Reading an Antibody Interface with a CopG Family Regulator

The starting design is an antibody Fv that sits against a largely helical face of a CopG family transcriptional regulator from a Betaproteobacteria bacterium. Its heavy chain (HC) meets mostly acidic and hydrophobic residues, while its light chain (LC) reaches arginines and a pair of aspartates.

Target: MNIGYVALTIPDDVVTWINGHFREIDRATAIGLLEDAVDEWDKPVEARLLRCLVIGARGDIDRLSDLVEELRIDNEDVILSGEYESRGGDLVKVRDLNEPLGDS

Starting design: VH: EVQLVQSGPELKKPGASVKVSCKASGYTKYFIYMNWVRQAPGQGLEWMGWIHTRTGEPTYADDFKGRFVFSLDTSVSTAYLQISSLKAEDTAVYYCERYSSPDNWGQGTLVTVSS VL: DIQVTQSPSSLSASVGDRVTITCITSTDVGYILNWYQQKPGKVPKLLISGADILEPGVPSRFSGSGSGTDFTLTISSLQPEDVATYYCLQRYSYVETFGQGTKVEIK

Computed backbone of the complex, before any changes:
């Protein structure tokens, strides 16, 4: 299978994000959840999606776990959680997570 | 898809022990924490603590350090709450809970401690 | 431990009224605050996670707002089935804390 733009390892910017936004007790578990997604799934996982997961989780390991389970089925809500916010009752795209996470 | 089924109600005397079970069904690979929540008669919800499902390490709120012990048996996907040296004030409904979207709560286990 | 003060402790309102319930935390918890509903004789149910994320199957008349220390649950138009006790929960610290609860009744 050709997986041209998929993540083969957890990108450094995602690891940095986890270390800056998750409780210390949860960081190893967070990395492990993402490694499971990269290593074990039968569909490709892009770096964009990994960024969406950690942004959408808002530092909550249980929410991260739920988003990872959801990504196994469908990308849409994961992308919404990472790239969009509710502003004035409307969903507004606020991030392009094809770009690396830069500002912690 | 995950369901939490708790053991049935318990009637105990002061000084006895009780062990409440919480069996998880469905896929649990990403199930990180099992929480325990108490609700005494006429009172609100009270977070007791959690157990980490991968390491088996518990964390307790201050009021629940001592007589309250969380444990796991991963071979049967079951978490346990054991209360020793039961007191009348331990009379309450005890819930297990897993955060998810939507969330999962056990149905609750009434423990009654009476002379 | 982080203290969570919920207000009011109870309220009574008419069908169709706008209802607001507040939680104030003693320490900044970011967005890591949930709202739960418990109807009489039922187990609690998560309504709002992450301060403002409406859970699946929850009616759109429910909304959450706030971050840091001040949080609000709003019911835009109270319905008879909304009679319940509502709780907030901070999940920021290793020791989580429920608010005391707000009992909502119909006049």
């Amino acid at each position: 299978m050709n997986i041209g733009y998929v993540a083969l390892t957890i990108p450094d910017d995602v690891v940095t994000w986890i270390n800056g936004h998750f409780r210390e007790i949860d960081r190893a578990t967070a990395i492990g959840l993402l490694e499971d997604a990269v290593d074990e799934w039968d569909k490709p996982v892009e770096a964009r999606l990994l960024r969406c997961l950690v942004i959408g989780a808002r530092g909550d390991i249980d929410r991260l776990s739920d988003l990872v389970e959801e990504l196994r089925i469908d990308n849409e809500d994961v992308i919404l959680s990472g790239e969009y916010e509710s502003r004035g009752g409307d969903l507004v795209k606020v991030r392009d997570l094809n770009e690396p996470l830069g500002d912690s | 898809e995950v369901q939490l089924v708790q053991s049935g109600p318990e009637l105990k005397k002061p000084g006895a022990s009780v062990k409440v079970s919480c069996k998880a069904s469905g896929y649990t690979k990403y199930f990180i924490y099992m929480n325990w929540v108490r609700q005494a008669p006429g009172q609100g919800l009270e977070w007791m603590g959690w157990i980490h499902t991968r390491t088996g390490e518990p964390t307790y709120a201050d009021d629940f350090k001592g007589r309250f012990v969380f444990s796991l048996d991963t071979s049967v996907s079951t978490a346990y709450l054991q209360i020793s040296s039961l007191k009348a004030e331990d009379t309450a409904v005890y819930y297990c809970e897993r955060y998810s979207s939507p969330d999962n709560w056990g149905q609750g286990t009434l423990v009654t401690v009476s002379s | 431990d982080i203290q969570v003060t919920q207000s009011p402790s109870s309220l009574s309102a008419s069908v169709g009224d706008r209802v607001t319930i507040t939680c104030i935390t003693s320490t900044d918890v970011g967005y890591i605050l949930n709202w739960y509903q418990q109807k009489p004789g039922k187990v609690p149910k998560l309504l709002i996670s992450g301060a403002d994320i409406l859970e699946p199957g929850v009616p759109s008349r429910f909304s959450g707002s706030g971050s840091g220390t001040d949080f609000t649950l709003t019911i835009s138009s109270l319905q008879p089935e909304d009679v319940a006790t509502y709780y907030c929960l901070q999940r920021y610290s290793y020791v989580e804390t429920f608010g005391q609860g707000t009992k909502v009744e119909i006049k």

Binder residues are marked HC or LC, all others belong to the target, and numbering runs sequentially along each chain. Every structure and outcome here is computed, not measured. Each mutant is built on and compared with the working design, the best so far.

What happens on changing HC arginine 54 to proline and HC serine 100 to aspartate? The arginine grazes Leu33 and Asp36, the serine Asp66.

Result: The mutant ranks worse and has no reliable pose. Losing a positive charge and adding a negative one may both suit this acidic surface poorly.

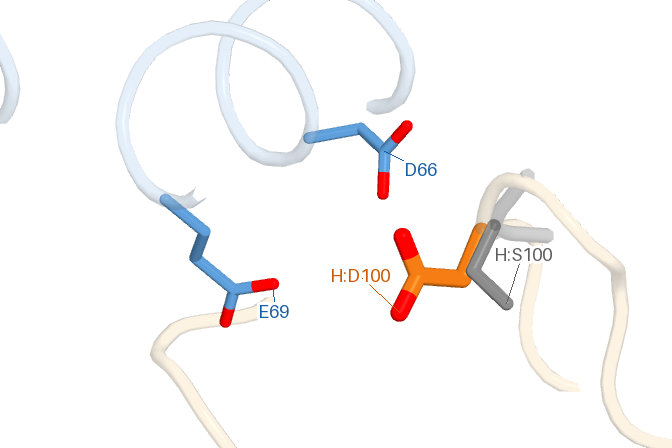
HC serine 100 to aspartate, overlaid on the earlier pose near Asp66 and Glu69, with the old side chain gray, the new orange and target residues blue. These views use one predicted model apiece and draw its polar contacts as dashes; the description keeps to bonds found in a majority of the models.

HC Tyr99 rests against Asp62 and Arg63, and LC Arg91 forms salt bridges with Asp60 and Asp62. What about HC tyrosine 99 to phenylalanine with LC arginine 91 to glutamate?

Result: The predicted effect is negative, and the binder's placement is uncertain. Glutamate probably repels the aspartates that arginine attracts.

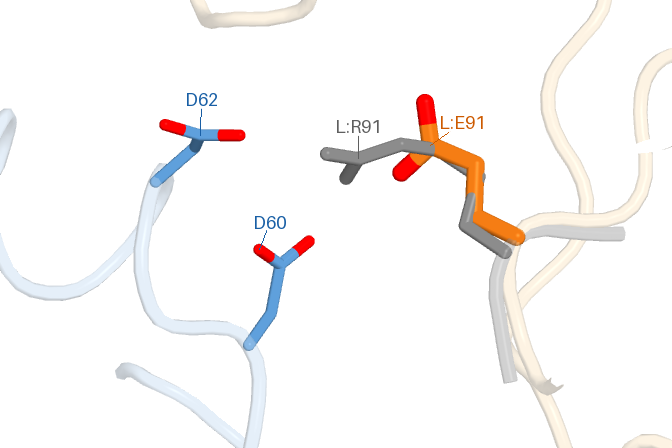
LC arginine 91 to glutamate, beside Asp60 and Asp62.

How does HC isoleucine 32 to alanine fare with HC arginine 98 to lysine? The isoleucine touches Thr29, and the arginine pairs with Glu69.

Result: It ranks worse, without a dependable pose. Both replacements are shorter and may fall short of their partners.

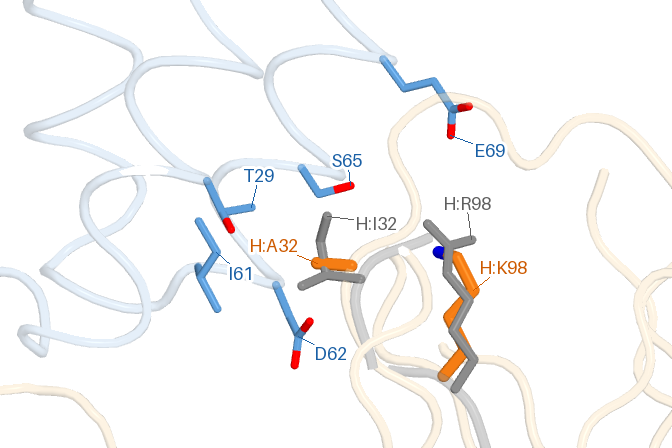
HC isoleucine 32 to alanine and HC arginine 98 to lysine, with Thr29, Ile61 and Glu69.

What follows from HC phenylalanine 31 to asparagine and HC tyrosine 99 to proline? The phenylalanine brushes Ser65, while the tyrosine lies against Asp62 and Arg63.

Result: The ranking is worse, and no clear pose emerges. Proline may distort the loop, though its effect is not isolated.

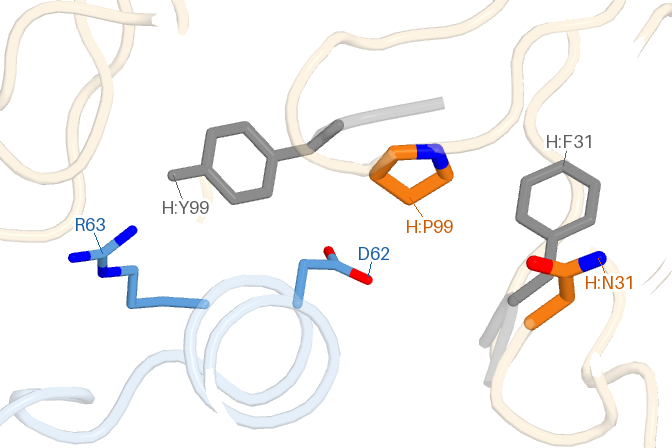
HC tyrosine 99 to proline and HC phenylalanine 31 to asparagine, with Asp62 and Arg63.

What of HC phenylalanine 31 to valine and HC serine 100 to aspartate, where the old residues lightly touch Ser65 and Asp66, respectively?

Result: This pair ranks worse and cannot be placed reliably. Both mutants carrying HC Asp100 lose ground, suggesting repulsion from Asp66.

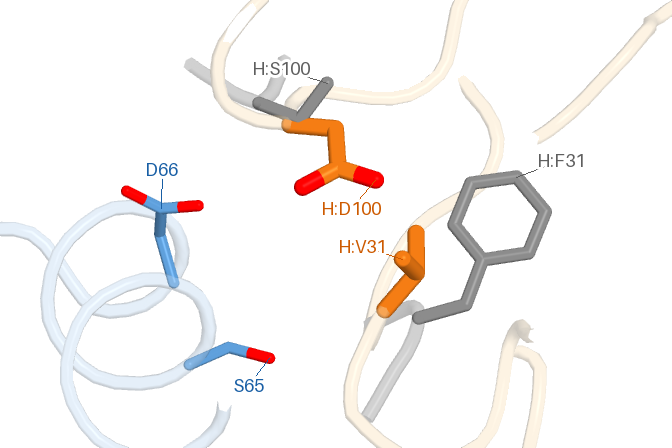
HC serine 100 to aspartate and HC phenylalanine 31 to valine, near Ser65 and Asp66.

HC Ser100 skims Asp66, and LC Tyr92 skims Arg23. What comes of HC serine 100 to lysine with LC tyrosine 92 to aspartate?

Result: The predicted effect is positive, and both mutations enter the working design. HC Lys100 forms a salt bridge with Asp66, while LC Asp92 only grazes Arg23. Charge pairing is the likely benefit, consistent with aspartate's poor showing at HC position 100.

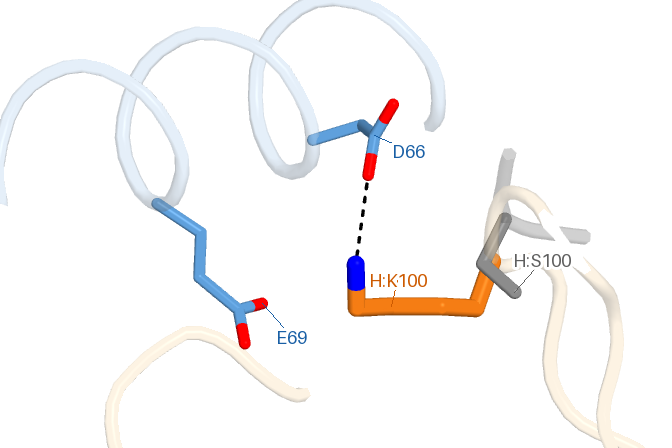
HC serine 100 to lysine, with Asp66 and Glu69.

How do HC tyrosine 99 to serine, LC isoleucine 32 to glycine, LC alanine 51 to valine and LC tyrosine 94 to aspartate fare together? HC Tyr99 contacts Asp62 and Arg63, and LC Ile32 contacts Gly59 and Asp60. LC Ala51 has no steady partner, and LC Tyr94 brushes Arg23, Glu24 and Ile25.

Result: The mutant ranks far better and becomes the working design. HC Ser99 keeps Asp62, LC Asp94 rests on Ile25, and the other two make no steady contact. Salt bridges appear from HC Lys100 to Glu69, which HC Arg98 releases, and from LC Glu96 to Arg23. Less bulk may let the loops settle, but no single mutation can take the credit.

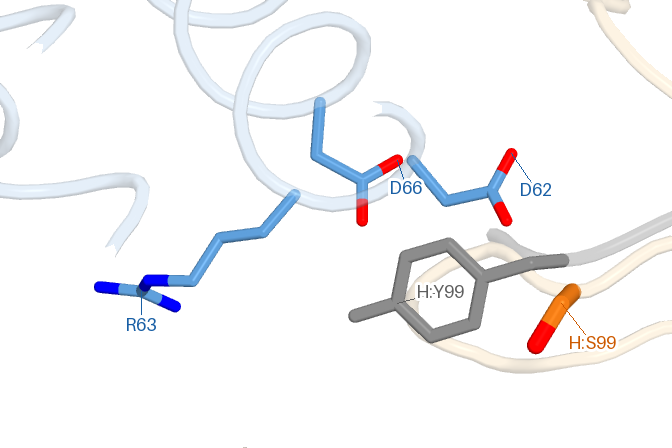
HC tyrosine 99 to serine, near Asp62, Arg63 and Asp66.

What about HC tyrosine 30 to arginine, HC tyrosine 33 to histidine, HC serine 99 to asparagine and LC arginine 91 to threonine? HC Tyr30 lies on Val68, Glu69 and Arg72, and HC Tyr33 meets Asp26 and Ile61. HC Ser99 touches Asp62, and LC Arg91 bridges Asp60 and Asp62.

Result: The predicted effect is strongly negative, with no trustworthy pose. Several central contacts are probably disturbed at once.

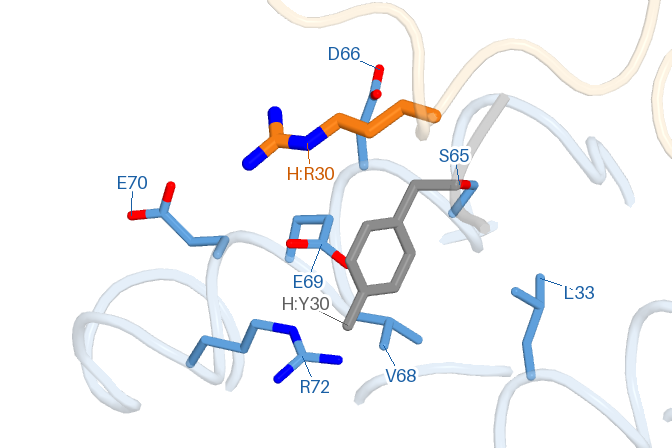
HC tyrosine 30 to arginine, among Leu33, Val68, Glu69 and Arg72.

HC Arg54 now pairs with Asp36, HC Lys100 with Asp66 and Glu69, and LC Arg91 with Asp60 and Asp62, while the LC Gly50 backbone hydrogen-bonds to Arg58. What follows from HC arginine 54 to histidine, HC lysine 100 to tyrosine, LC glycine 50 to tyrosine and LC arginine 91 to tyrosine?

Result: The mutant ranks far worse. The pose shifts and those salt bridges vanish. The tyrosines reach Asp66 and Arg58 but apparently cannot replace the charge pairing.

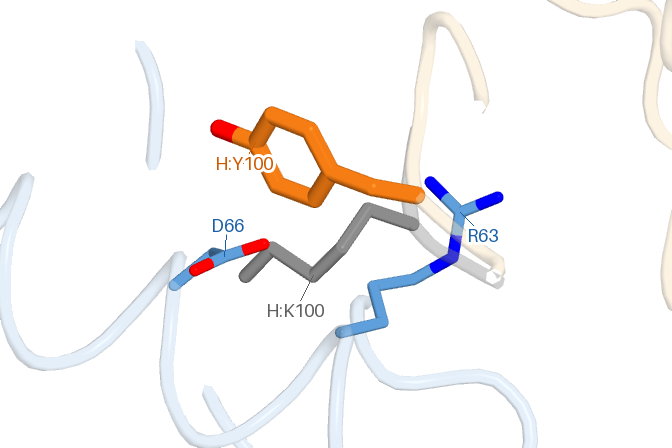
HC lysine 100 to tyrosine near Arg63 and Asp66, with the old binder overlaid on the new pose.

What do LC aspartate 52 to glutamate and LC serine 93 to glycine do? The aspartate pairs with Arg58, and the serine's backbone hydrogen-bonds to Arg23.

Result: Their predicted effect is strongly negative. Glycine keeps the backbone bond, but glutamate loses Arg58. That salt bridge seems to depend on length as well as charge, though glycine's flexibility may also cost something.

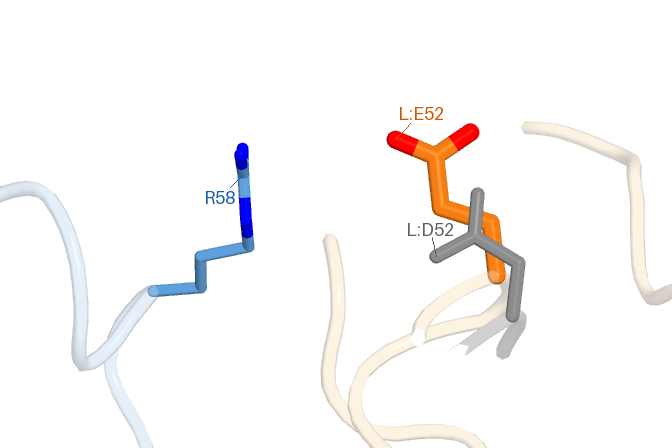
LC aspartate 52 to glutamate, beside Arg58.

How does HC tryptophan 50 to tyrosine fare with LC isoleucine 53 to arginine? The tryptophan leans on Arg23 and Ile25, the isoleucine on Arg58 and Arg63.

Result: The pair ranks better and joins the working design. HC Tyr50 only brushes the tryptophan's partners, while LC Arg53 lies against Arg58 and hydrogen-bonds to the Gly56 backbone. That bond may outweigh repulsion from Arg58 and Arg63.

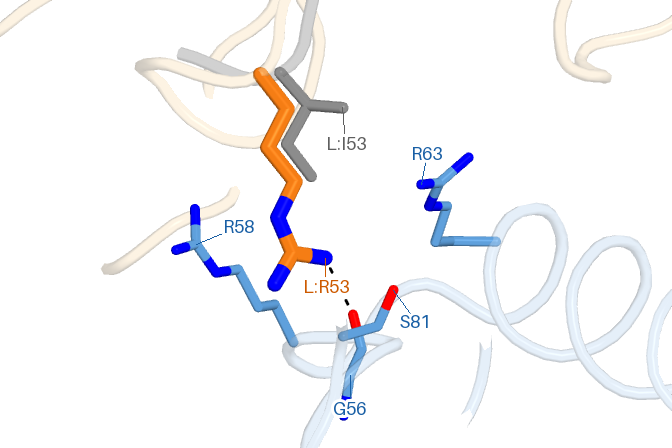
LC isoleucine 53 to arginine, with Gly56, Arg58, Arg63 and Ser81.

HC Lys29 sits near the like-charged Arg72, and HC Tyr33 hydrogen-bonds to Asp26 while resting on Ile61. What comes of HC lysine 29 to glutamate with HC tyrosine 33 to isoleucine?

Result: The ranking is far worse. Glutamate finds no steady partner, and isoleucine only grazes Asp26, Ile61 and Asp62. Losing the tyrosine's hydroxyl and ring is the likely cost.

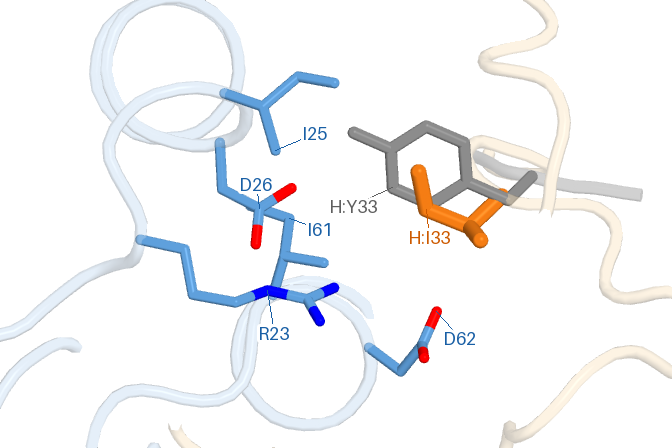
HC tyrosine 33 to isoleucine, near Asp26, Ile61 and Asp62.

What about HC tyrosine 30 to isoleucine and LC arginine 53 to lysine? The tyrosine spans Leu33, Val68, Glu69 and Arg72, and the arginine bonds to Gly56.

Result: The predicted effect is strongly negative, and the pose is unresolved. Isoleucine may cover too little of the patch, and lysine may miss the backbone bond.

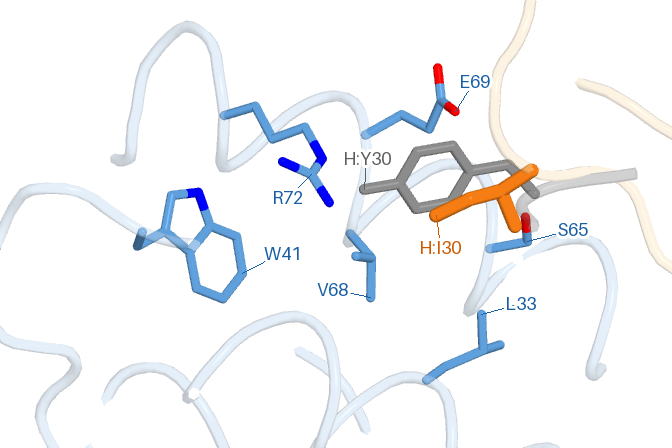
HC tyrosine 30 to isoleucine, with Leu33, Trp41, Val68 and Arg72.

With HC Tyr30 on that same patch and HC Ser99 against Asp62, what follows from HC tyrosine 30 to histidine and HC serine 99 to threonine?

Result: This mutant ranks far worse. Threonine keeps Asp62. Histidine retains Glu69 and a backbone bond to Ser65 but loses Leu33, Val68 and Arg72, suggesting that the larger ring's coverage matters.

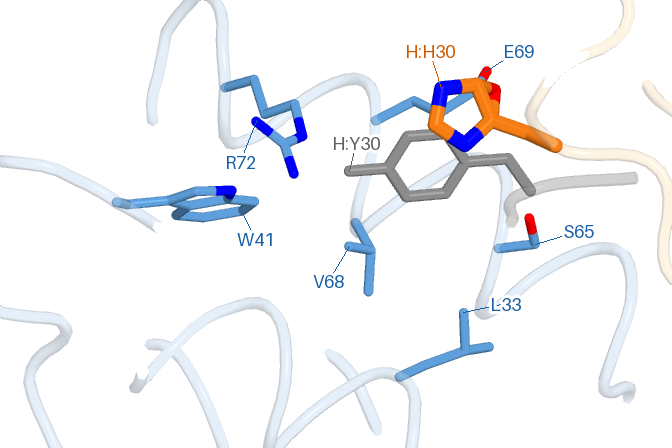
HC tyrosine 30 to histidine, with Leu33, Ser65, Val68 and Glu69.

How does HC tyrosine 30 to arginine fare alongside HC histidine 52 to asparagine? The tyrosine covers the patch around Leu33 and Val68, and the histidine hydrogen-bonds to Thr29.

Result: It ranks far worse. Arginine leaves the patch for salt bridges with Asp36 and Glu40, and asparagine scarcely reaches Thr29. New charge pairs apparently do not repay the lost contacts.

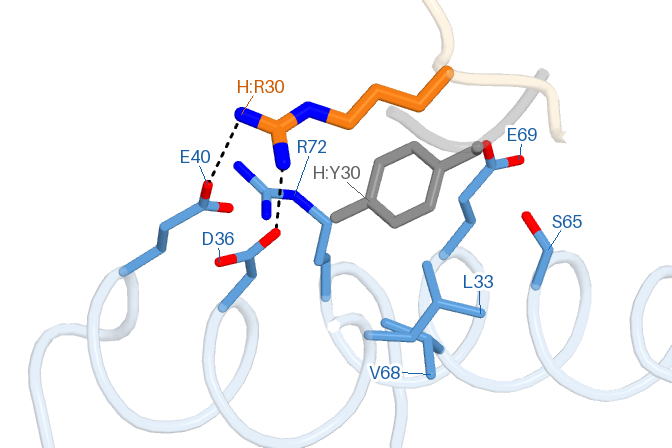
HC tyrosine 30 to arginine, with Leu33, Asp36, Glu40 and Val68.

What happens with HC serine 99 to glycine, LC tyrosine 31 to asparagine, LC serine 93 to threonine and LC aspartate 94 to proline? The old residues contact Asp62, Arg58, Arg23 and Ile25, respectively.

Result: The predicted effect is strongly negative. Glycine and proline may reshape the loops, but there is no reliable pose to show the cause.

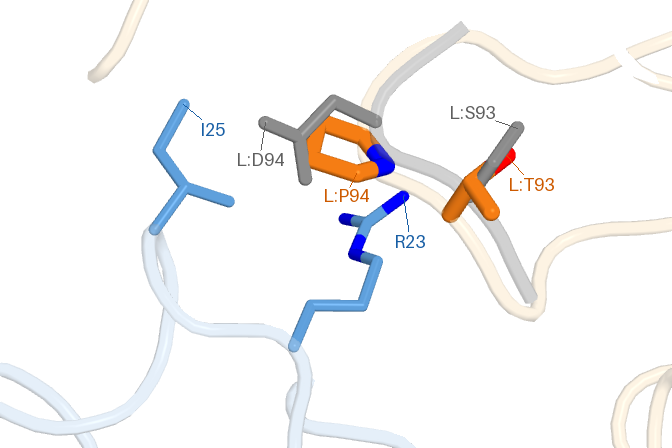
LC aspartate 94 to proline and LC serine 93 to threonine, overlaid on the earlier pose near Arg23 and Ile25.

HC Ile32 nestles among Thr29, Ile61 and Ser65, and LC Tyr31 lies against Arg58. What do HC isoleucine 32 to asparagine and LC tyrosine 31 to glutamate do?

Result: Together they rank far worse, leaving the placement uncertain. Both sites plausibly need the nonpolar surface that these replacements lack.

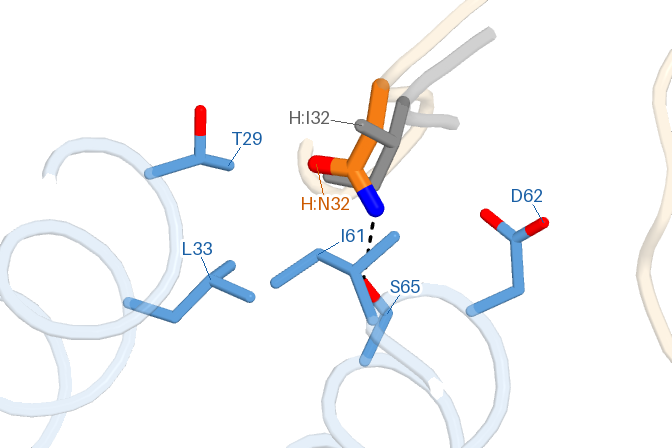
HC isoleucine 32 to asparagine, among Thr29, Ile61 and Ser65.

What comes of HC isoleucine 32 to glutamine, HC tyrosine 50 to glutamate, LC aspartate 52 to glutamine and LC arginine 53 to asparagine? The isoleucine contacts Thr29, Ile61 and Ser65, and the tyrosine brushes Arg23 and Ile25. The aspartate pairs with Arg58, and the arginine bonds to Gly56.

Result: The mutant ranks far worse, with no dependable pose. Hydrophobic packing and polar bonds probably suffer together.

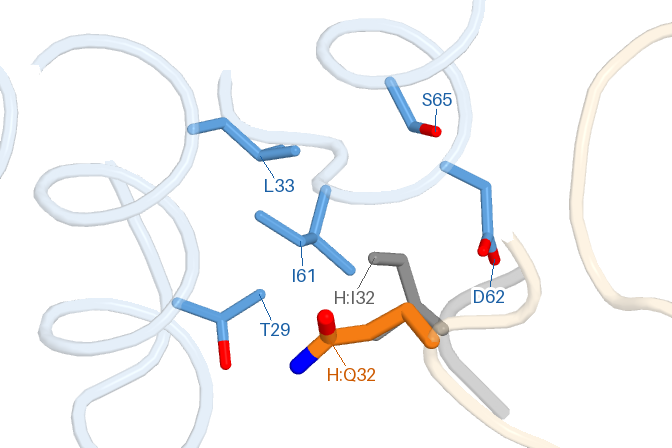
HC isoleucine 32 to glutamine, overlaid on the earlier pose near Thr29, Ile61 and Ser65.

The best design overall carries HC Tyr50, HC Ser99, HC Lys100, LC Gly32, LC Val51, LC Arg53, LC Asp92 and LC Asp94. It ranks far better than the start, and its interface is confidently predicted.

Final design: VH: EVQLVQSGPELKKPGASVKVSCKASGYTKYFIYMNWVRQAPGQGLEWMGYIHTRTGEPTYADDFKGRFVFSLDTSVSTAYLQISSLKAEDTAVYYCERSKSPDNWGQGTLVTVSS VL: DIQVTQSPSSLSASVGDRVTITCITSTDVGYGLNWYQQKPGKVPKLLISGVDRLEPGVPSRFSGSGSGTDFTLTISSLQPEDVATYYCLQRDSDVETFGQGTKVEIK

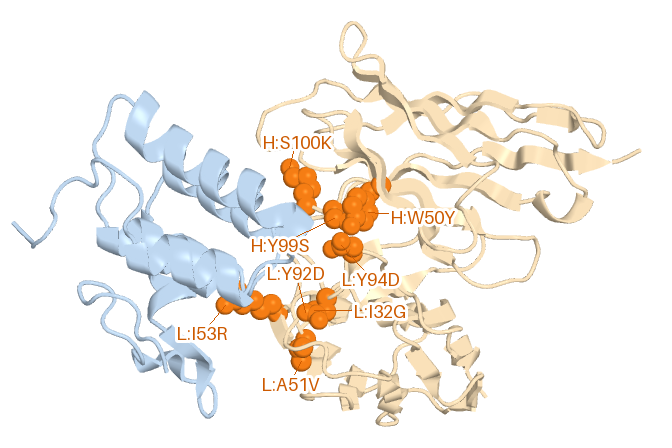
The final complex, with the target pale blue, the binder pale orange and side chains that differ from the start as orange spheres.

Since every mutant combines mutations, lessons about single positions remain inferences. The predictions favor positive side chains facing the target's acids: lysine at HC 100 near Asp66, and arginine at LC 91 by Asp60 and Asp62. Around Arg58 they favor tyrosine at LC 31, a short aspartate at LC 52, and arginine at LC 53 reaching Gly56.

For packing, they favor tyrosine at HC 30 over Leu33 and Val68, isoleucine at HC 32 against Thr29 and Ile61, and tyrosine at HC 33, which also bonds to Asp26. A small serine fits at HC 99. They weigh against acids at HC 100 or LC 91, a longer acid at LC 52, and trading the packing residues for smaller or more polar ones, even when a new salt bridge is on offer.